Mutations in a nanobody designed against an Aspergillaceae peptidylprolyl isomerase

Target sequence: MGVTKQTISPGNGTDFPNPGSMCAIDYTGALYDPSRADNHFMGKEFDSSRSRGPLEVNIGIGKVIKGWDQGVLQMSLGERAILTISSDSAYGQRGFAGLIPAHSDLVFDCHLVSIDGKSI

Starting nanobody, numbered sequentially like the target: EVQLVESGGGLVEAGGSLRLSCVASGLTYRLFLMAWFRQVPGQEREFVSHILVDGSTTYYADSVKGRFTISRDNAKNAMYLQMNELKPDDTAVYYCAALKSLLVEDLSEENFDFWGQGTQVTVSS

Co-folded model of the target and the binder:
């Protein structure tokens, strides 16, 4: 299983991205830490959209790591969810030099803000 | 929208040095990472170096490691590439590129969000 989604706050339950949808997503990404069950297993933070605003990206067509493509397609508009992504659906054995070690599982706290310009 | 403008290219003898600059303008607060690529005509663009916008991490291709140094001046929204001990094999058009996030599958040229027009570096023997 490459990605697991845990809904924290439901979306509208009717608007879902299609492959190729332009989505705006607020997120915080951290390394998976099994000792942090108190914080959705989010360990060391490596990135967040806080200072840059929501990331606008096409979903479902290989523009982002596989775990995001698969996980965000399952989110409805306005949903906040935790995506837990195995390393083979993220950066695998390469990692991301200087930031994400090889074979890292990742955890993202994601909020789907808009789909193709539509927001709640 | 981010615009990237390179400068500092030119002709230099083997063993010499050049410093390339890339100035970013527009919505530069959106940037996560900036990079240098280079291209010889008829070949694919080759990764040279990258730097995270916060300055915390740099990375170099093996072919330039120890000779090239990437840096940033955040006040000027500028990135630099100091190129020392230049070789004829370093002759190429050098491009500045930028990313909005690390969420791309990899750092291949196809995944970069913004590109400059390039600056020519020619190293004579």
């Amino acid at each position: 299983m490459g990605v697991t989604k845990q809904t924290i706050s439901p979306g509208n339950g009717t608007d879902f991205p299609n492959p190729g949808s332009m989505c705006a997503i607020d997120y915080t990404g951290a390394l998976y830490d099994p000792s942090r069950a108190d914080n959705h297993f989010m360990g060391k933070e490596f990135d967040s959209s806080r200072s840059r605003g929501p990331l606008e990206v096409n979903i479902g067509i290989g523009k982002v790591i596989k775990g995001w493509d698969q996980g965000v397609l399952q989110m409805s508009l306005g949903e906040r969810a935790i995506l837990t992504i195995s390393s083979d659906s993220a950066y695998g054995q390469r990692g991301f030099a200087g930031l994400i070690p090889a074979h890292s599982d990742l955890v993202f706290d994601c909020h789907l803000v808009s789909i193709d310009g539509k927001s709640i | 929208e981010v615009q990237l403008v390179e400068s500092g290219g030119g002709l230099v003898e083997a063993g010499g040095s050049l410093r390339l600059s890339c100035v970013a303008s527009g919505l530069t607060y959106r940037l996560f990472l900036m990079a240098w690529f280079r291209q010889v005509p008829g070949q694919e663009r080759e990764f040279v170096s990258h730097i995270l916008v916060d300055g915390s991490t740099t990375y170099y291709a093996d072919s330039v490691k120890g000779r090239f140094t990437i840096s940033r001046d955040n006040a000027k929204n500028a990135m630099y590439l100091q190129m020392n001990e230049l070789k004829p094999d370093d002759t190429a058009v050098y491009y500045c590129a930028a990313l909005k996030s690390l969420l791309v599958e990899d750092l291949s040229e196809e995944n970069f969000d913004f590109w400059g027009q390039g600056t020519q570096v020619t190293v004579s023997s």

All structures and effects described here come from computational prediction, and binding has not been measured.

The first mutant combines F32→A in CDR1 with L52→I in CDR2, where F32 rests against target D47 and R52, and L52 against target L99. The pair is predicted to be advantageous and becomes the current lead. A32 only grazes R52, while I52 reaches target A97 as well as L99. In CDR3, V104 gains contact with target F96, although nanobody L33, Y59 and L102 lose some packing. Isoleucine may suit this nonpolar loop, but the mutations are not tested separately.

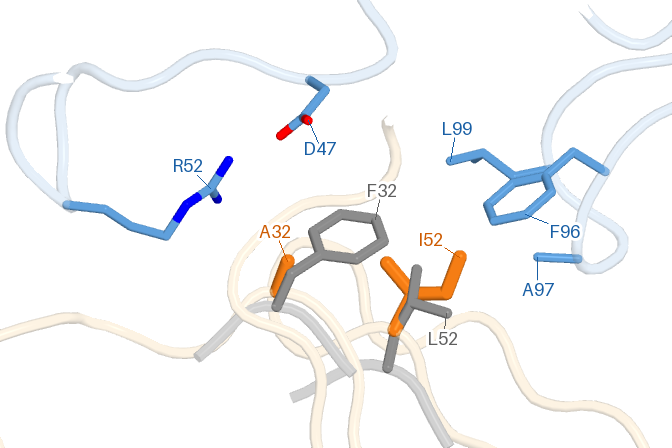
F32→A and L52→I near target D47, R52, A97 and L99, with old side chains gray, new ones orange and target residues blue. These views use one predicted model apiece and draw its polar contacts as dashes; some don't hold up in repeat predictions, and the text doesn't count them.

I52→G is paired with L103→I. I52 touches target A97 and L99, while L103, in CDR3, sits among target Y27, V64, W68 and F108 and forms a backbone hydrogen bond with I65. This mutant is predicted to be damaging. G52 makes no stable contact, and I103 keeps the hydrogen bond but trades Y27 for target L55. Lost packing at either site could be responsible.

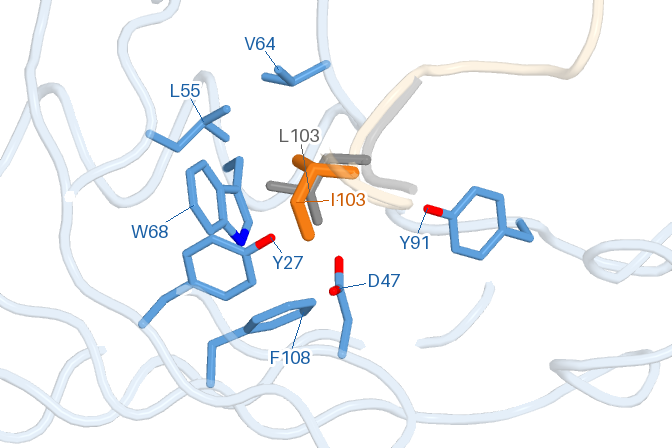
L103→I among target Y27, V64, W68 and F108.

L31→D and T57→F alter a CDR1 residue that brushes target R52 and a CDR2 residue lying against target G98. The predicted effect is damaging. D31 forms no salt bridge with R52, F57 only skims G98 and L99, and nanobody K100 loses a backbone hydrogen bond to R52. The ring may be too bulky to settle against this loop.

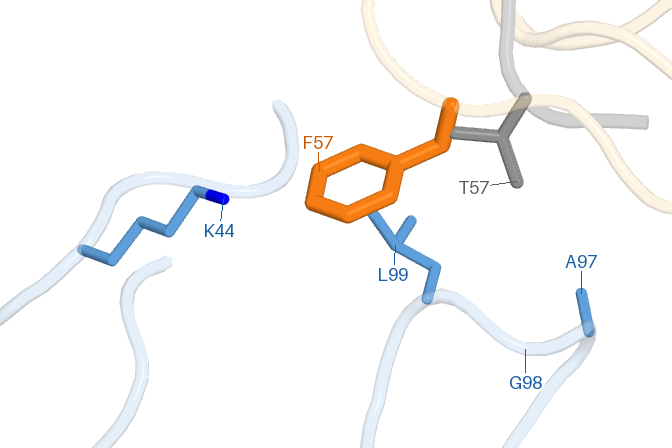
T57→F beside target A97, G98 and L99.

The next mutant carries L33→F, L103→N, V104→L and D106→L. L33 lightly touches target A97, L103 fills the hydrophobic pocket, V104 rests on target F96 and D106 grazes it. Together they are predicted to be severely damaging, and no reliable binding mode emerges. A polar amide among nonpolar side chains at 103 is a plausible cause, though the other mutations may contribute.

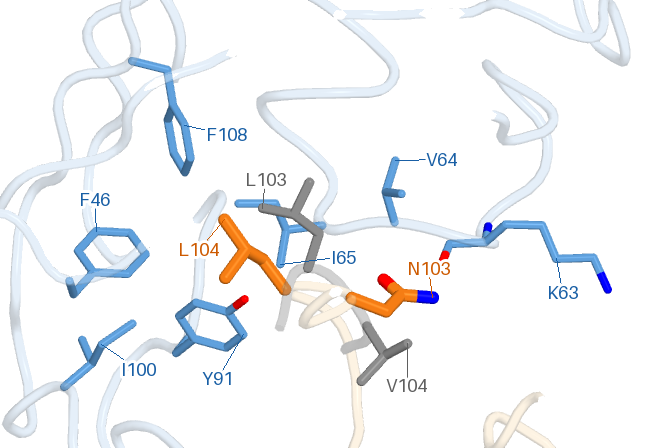
L103→N and V104→L, overlaid on the earlier design's pose, near target V64, I65, Y91 and F108.

L102→R and L103→F replace adjacent leucines. L102 lies against target D47 and F96, with a backbone hydrogen bond to Y91, next to the pocket holding L103. The prediction is again severely damaging, with the nanobody's placement uncertain. The largely aromatic site may accommodate neither a long charged chain nor a rigid ring.

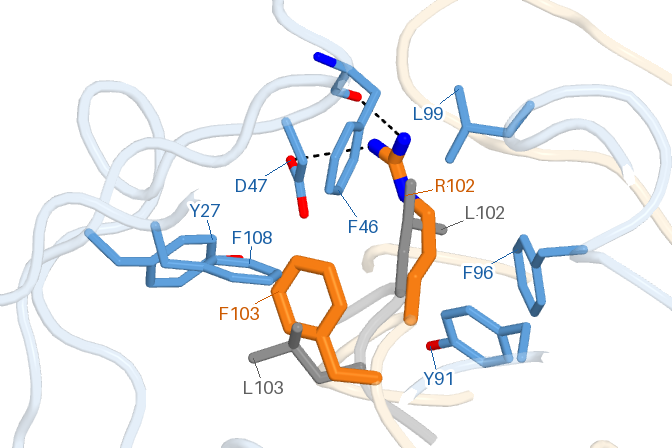
L102→R and L103→F near target Y27, D47, Y91, F96 and F108.

L31→I and T57→I revisit the residues that brush target R52 and lie against G98. The combination is predicted to be advantageous and is carried forward. Both isoleucines keep their predecessors' contacts, while nanobody A32 closes onto R52 and V104 eases off target F96. Isoleucine retains threonine's branching but is nonpolar, which may suit G98, although the contacts reveal little.

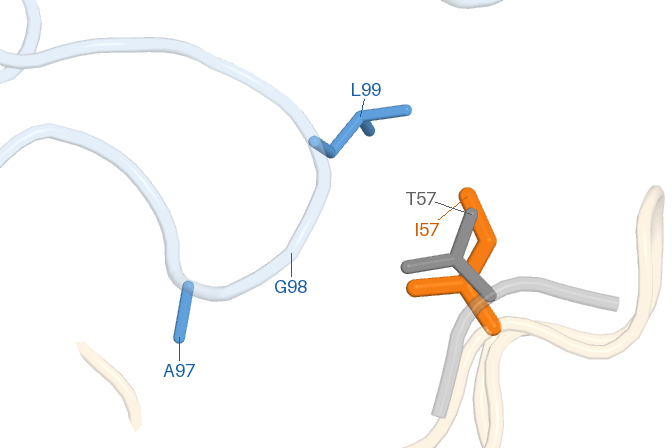
T57→I beside target A97, G98 and L99.

R30→K, K100→G, S101→Y and L103→Y are introduced together. R30 grazes target R52 and E56, K100 hydrogen-bonds to the E56 backbone, S101 touches target L55 and L103 occupies the pocket. The mutant is predicted to be severely damaging and cannot be placed reliably. The tyrosines may crowd the site, while glycine removes the lysine's hydrogen bond and may loosen CDR3.

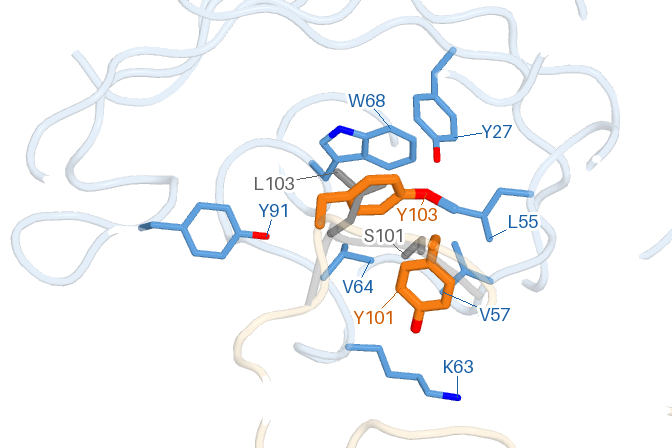
S101→Y and L103→Y near target Y27, L55, V64 and W68.

D54→K in CDR2 accompanies L107→V in CDR3. D54 forms a salt bridge with target R52, and L107 rests on target F96. These are predicted to be tolerated, with no clear gain, so the current lead stands. K54 pairs with target E45 but approaches the positive R50, while V107 retains F96 and nanobody I52 gains it. One salt bridge appears simply to replace another.

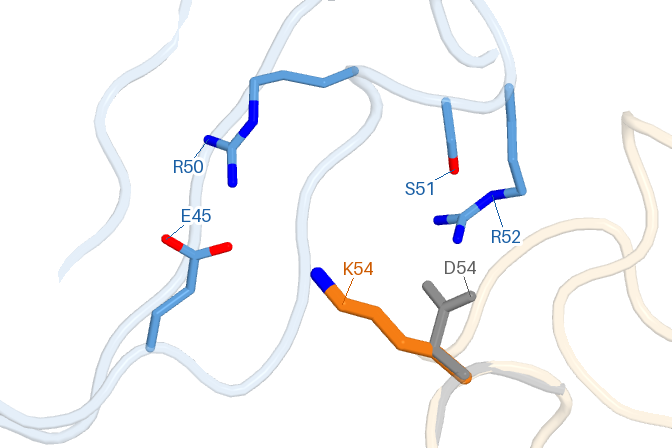
D54→K near target E45, R50 and R52.

Y59→W and L103→S change a CDR2 residue touching target A97 and the pocket leucine. The outcome is predicted to be damaging. W59 shifts to target G98. S103 keeps the backbone bond to I65 but packs against W68 alone. Nanobody S101, L102 and V104 gain hydrogen bonds, which apparently do not compensate for an underfilled pocket.

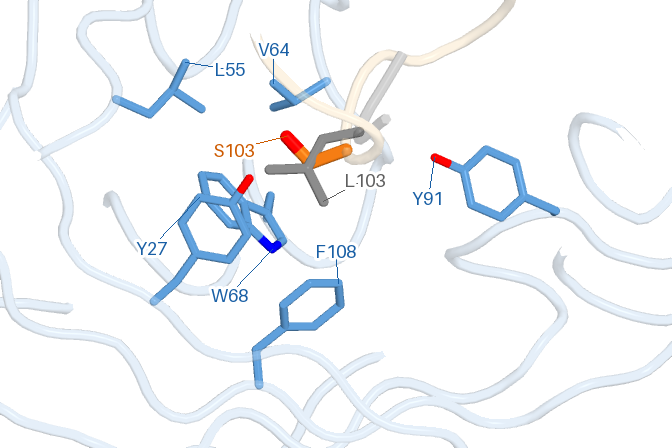
L103→S among target Y27, V64, W68 and F108.

L102→K and L103→M replace the leucine against target D47 and F96 and its neighbor in the pocket. This pair is predicted to be severely damaging. Yet K102 forms a salt bridge with D47 and a hydrogen bond to the target F46 backbone, and M103 keeps the pocket contacts while adding F46. The contacts do not readily explain the loss. Burying a charge may be costly, and nanobody D54 now lies near the like-charged D47.

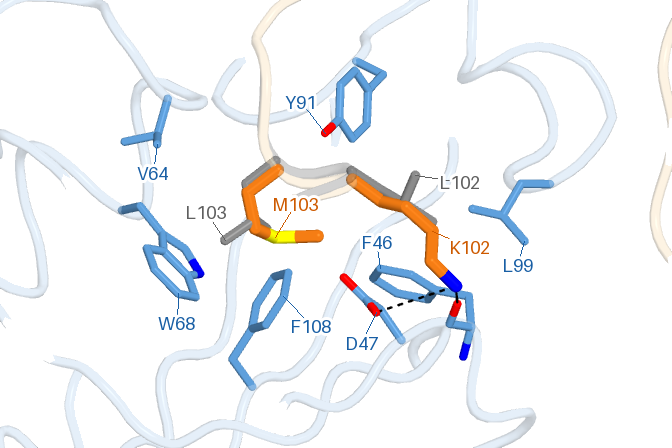
L102→K and L103→M near target F46, D47, W68 and Y91.

Another mutant combines D54→E, V104→P, L107→V and E109→A. D54 pairs with target R52, V104 skims target K63, I65, Y91 and F96, L107 rests on F96, and E109 has no stable contact. The set is predicted to be advantageous and becomes the current lead. E54 loses the salt bridge and approaches target D47, V107 keeps F96, and P104 additionally grazes target V64. Nanobody L103 now also packs against target L55 and I65, and E105 pairs with target K66. Proline may hold CDR3 in a shape that seats L103 better.

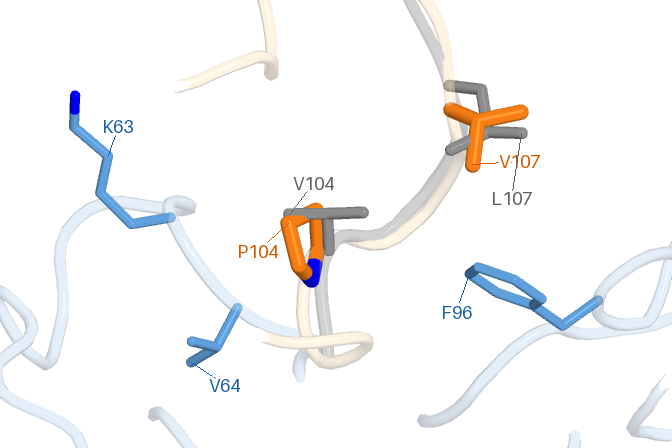
V104→P and L107→V near target K63, V64 and F96.

D106→H and V107→W alter a salt bridge to target R94 and a contact with target F96. They are predicted to be damaging. H106 hydrogen-bonds to R94 and rests against it, while W107 covers F96 and A97. The added packing may not repay the lost charge pair.

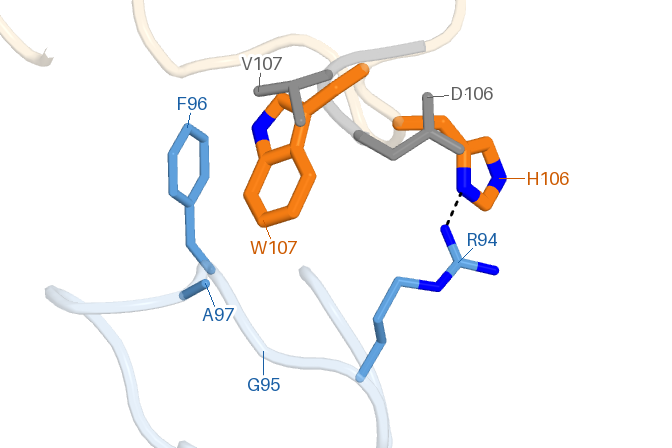
D106→H and V107→W beside target R94, F96 and A97.

E54→K and F112→M change the glutamate near target D47 and a CDR3 residue without stable target contact. The result is predicted to be advantageous, and both are kept. K54 forms a salt bridge with target E45, despite nearby R50, and M112 stays off the interface. Relief of repulsion is a likely reason, consistent with lysine bringing no clear gain when it replaced an already paired aspartate. An indirect effect of M112 remains possible.

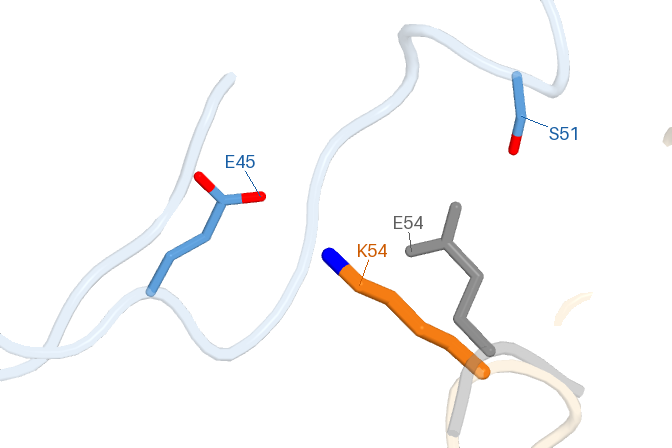
E54→K near target E45 and S51.

L103→F and P104→F replace the pocket leucine and the proline skimming target K63, V64, I65, Y91 and F96. Severe damage is predicted, and no dependable complex forms in the model. As with earlier rings at 103, crowding is plausible, perhaps compounded by losing the proline's constraint.

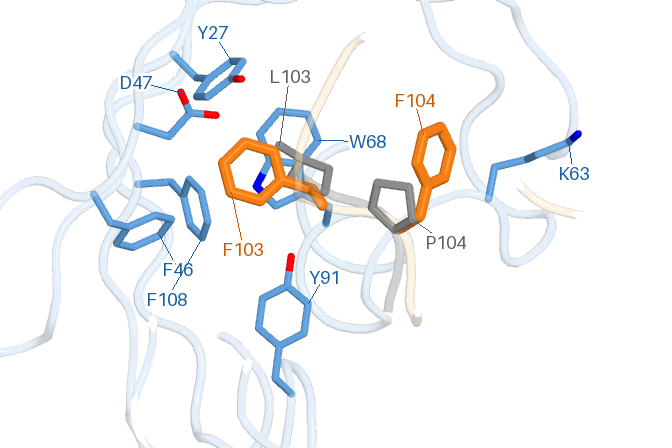
L103→F and P104→F near target Y27, W68, Y91 and F108.

I57→T and P104→V restore the starting residues against target G98 and at the pocket's rim. The reversion is predicted to be damaging. T57 still touches G98, but V104 loses target V64, and nanobody L103 loses target L55 and I65. This mirrors the packing gained when proline arrived and supports a role for it, although position 57 may also contribute.

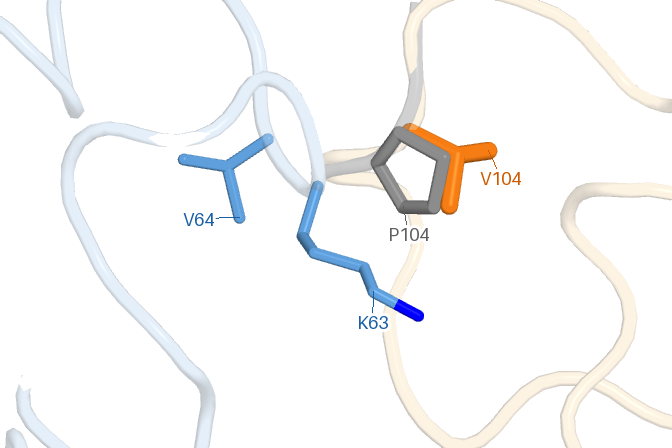
P104→V beside target K63 and V64.

The best design overall carries L31→I, F32→A, L52→I, D54→K, T57→I, V104→P, L107→V, E109→A and F112→M. It is predicted to be strongly advantageous over the starting nanobody, with a confidently modeled interface.

Final sequence: EVQLVESGGGLVEAGGSLRLSCVASGLTYRIALMAWFRQVPGQEREFVSHIIVKGSITYYADSVKGRFTISRDNAKNAMYLQMNELKPDDTAVYYCAALKSLLPEDVSAENMDFWGQGTQVTVSS

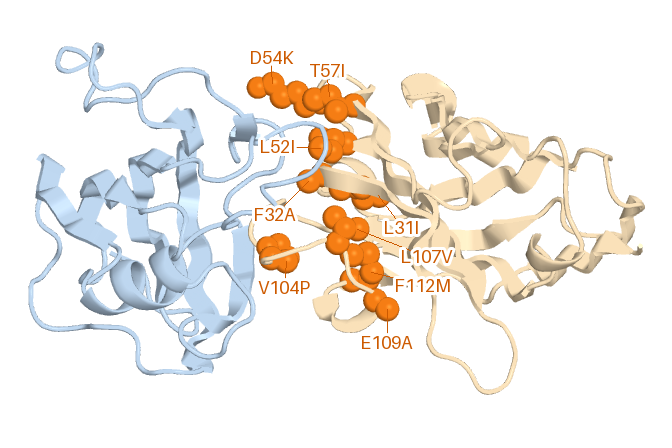
The final complex, with the target pale blue, the nanobody pale orange and side chains that differ from the start as orange spheres.

The predictions favor an interface centered on CDR3. L103 fills the pocket of target Y27, L55, V64, I65, W68 and F108, L102 lies against target D47 and F96, and both make backbone hydrogen bonds. Proline at 104 appears to support this fit. Around the target's F96–L99 loop, aliphatic residues such as nanobody I52, I57 and V107 are favored, with Y59 against A97. At the edges, the preferred design pairs nanobody D106 with target R94 and K54 with target E45, keeps K100 bonded to the target E56 backbone, and sets Y29 and a small A32 against target R52.

The predictions argue against positive charge at 102, any tested replacement of L103, glycine at 52, large rings at 57 or 107, and an unpaired acid near target D47. Because every mutant combines mutations, these preferences for single positions remain inferences.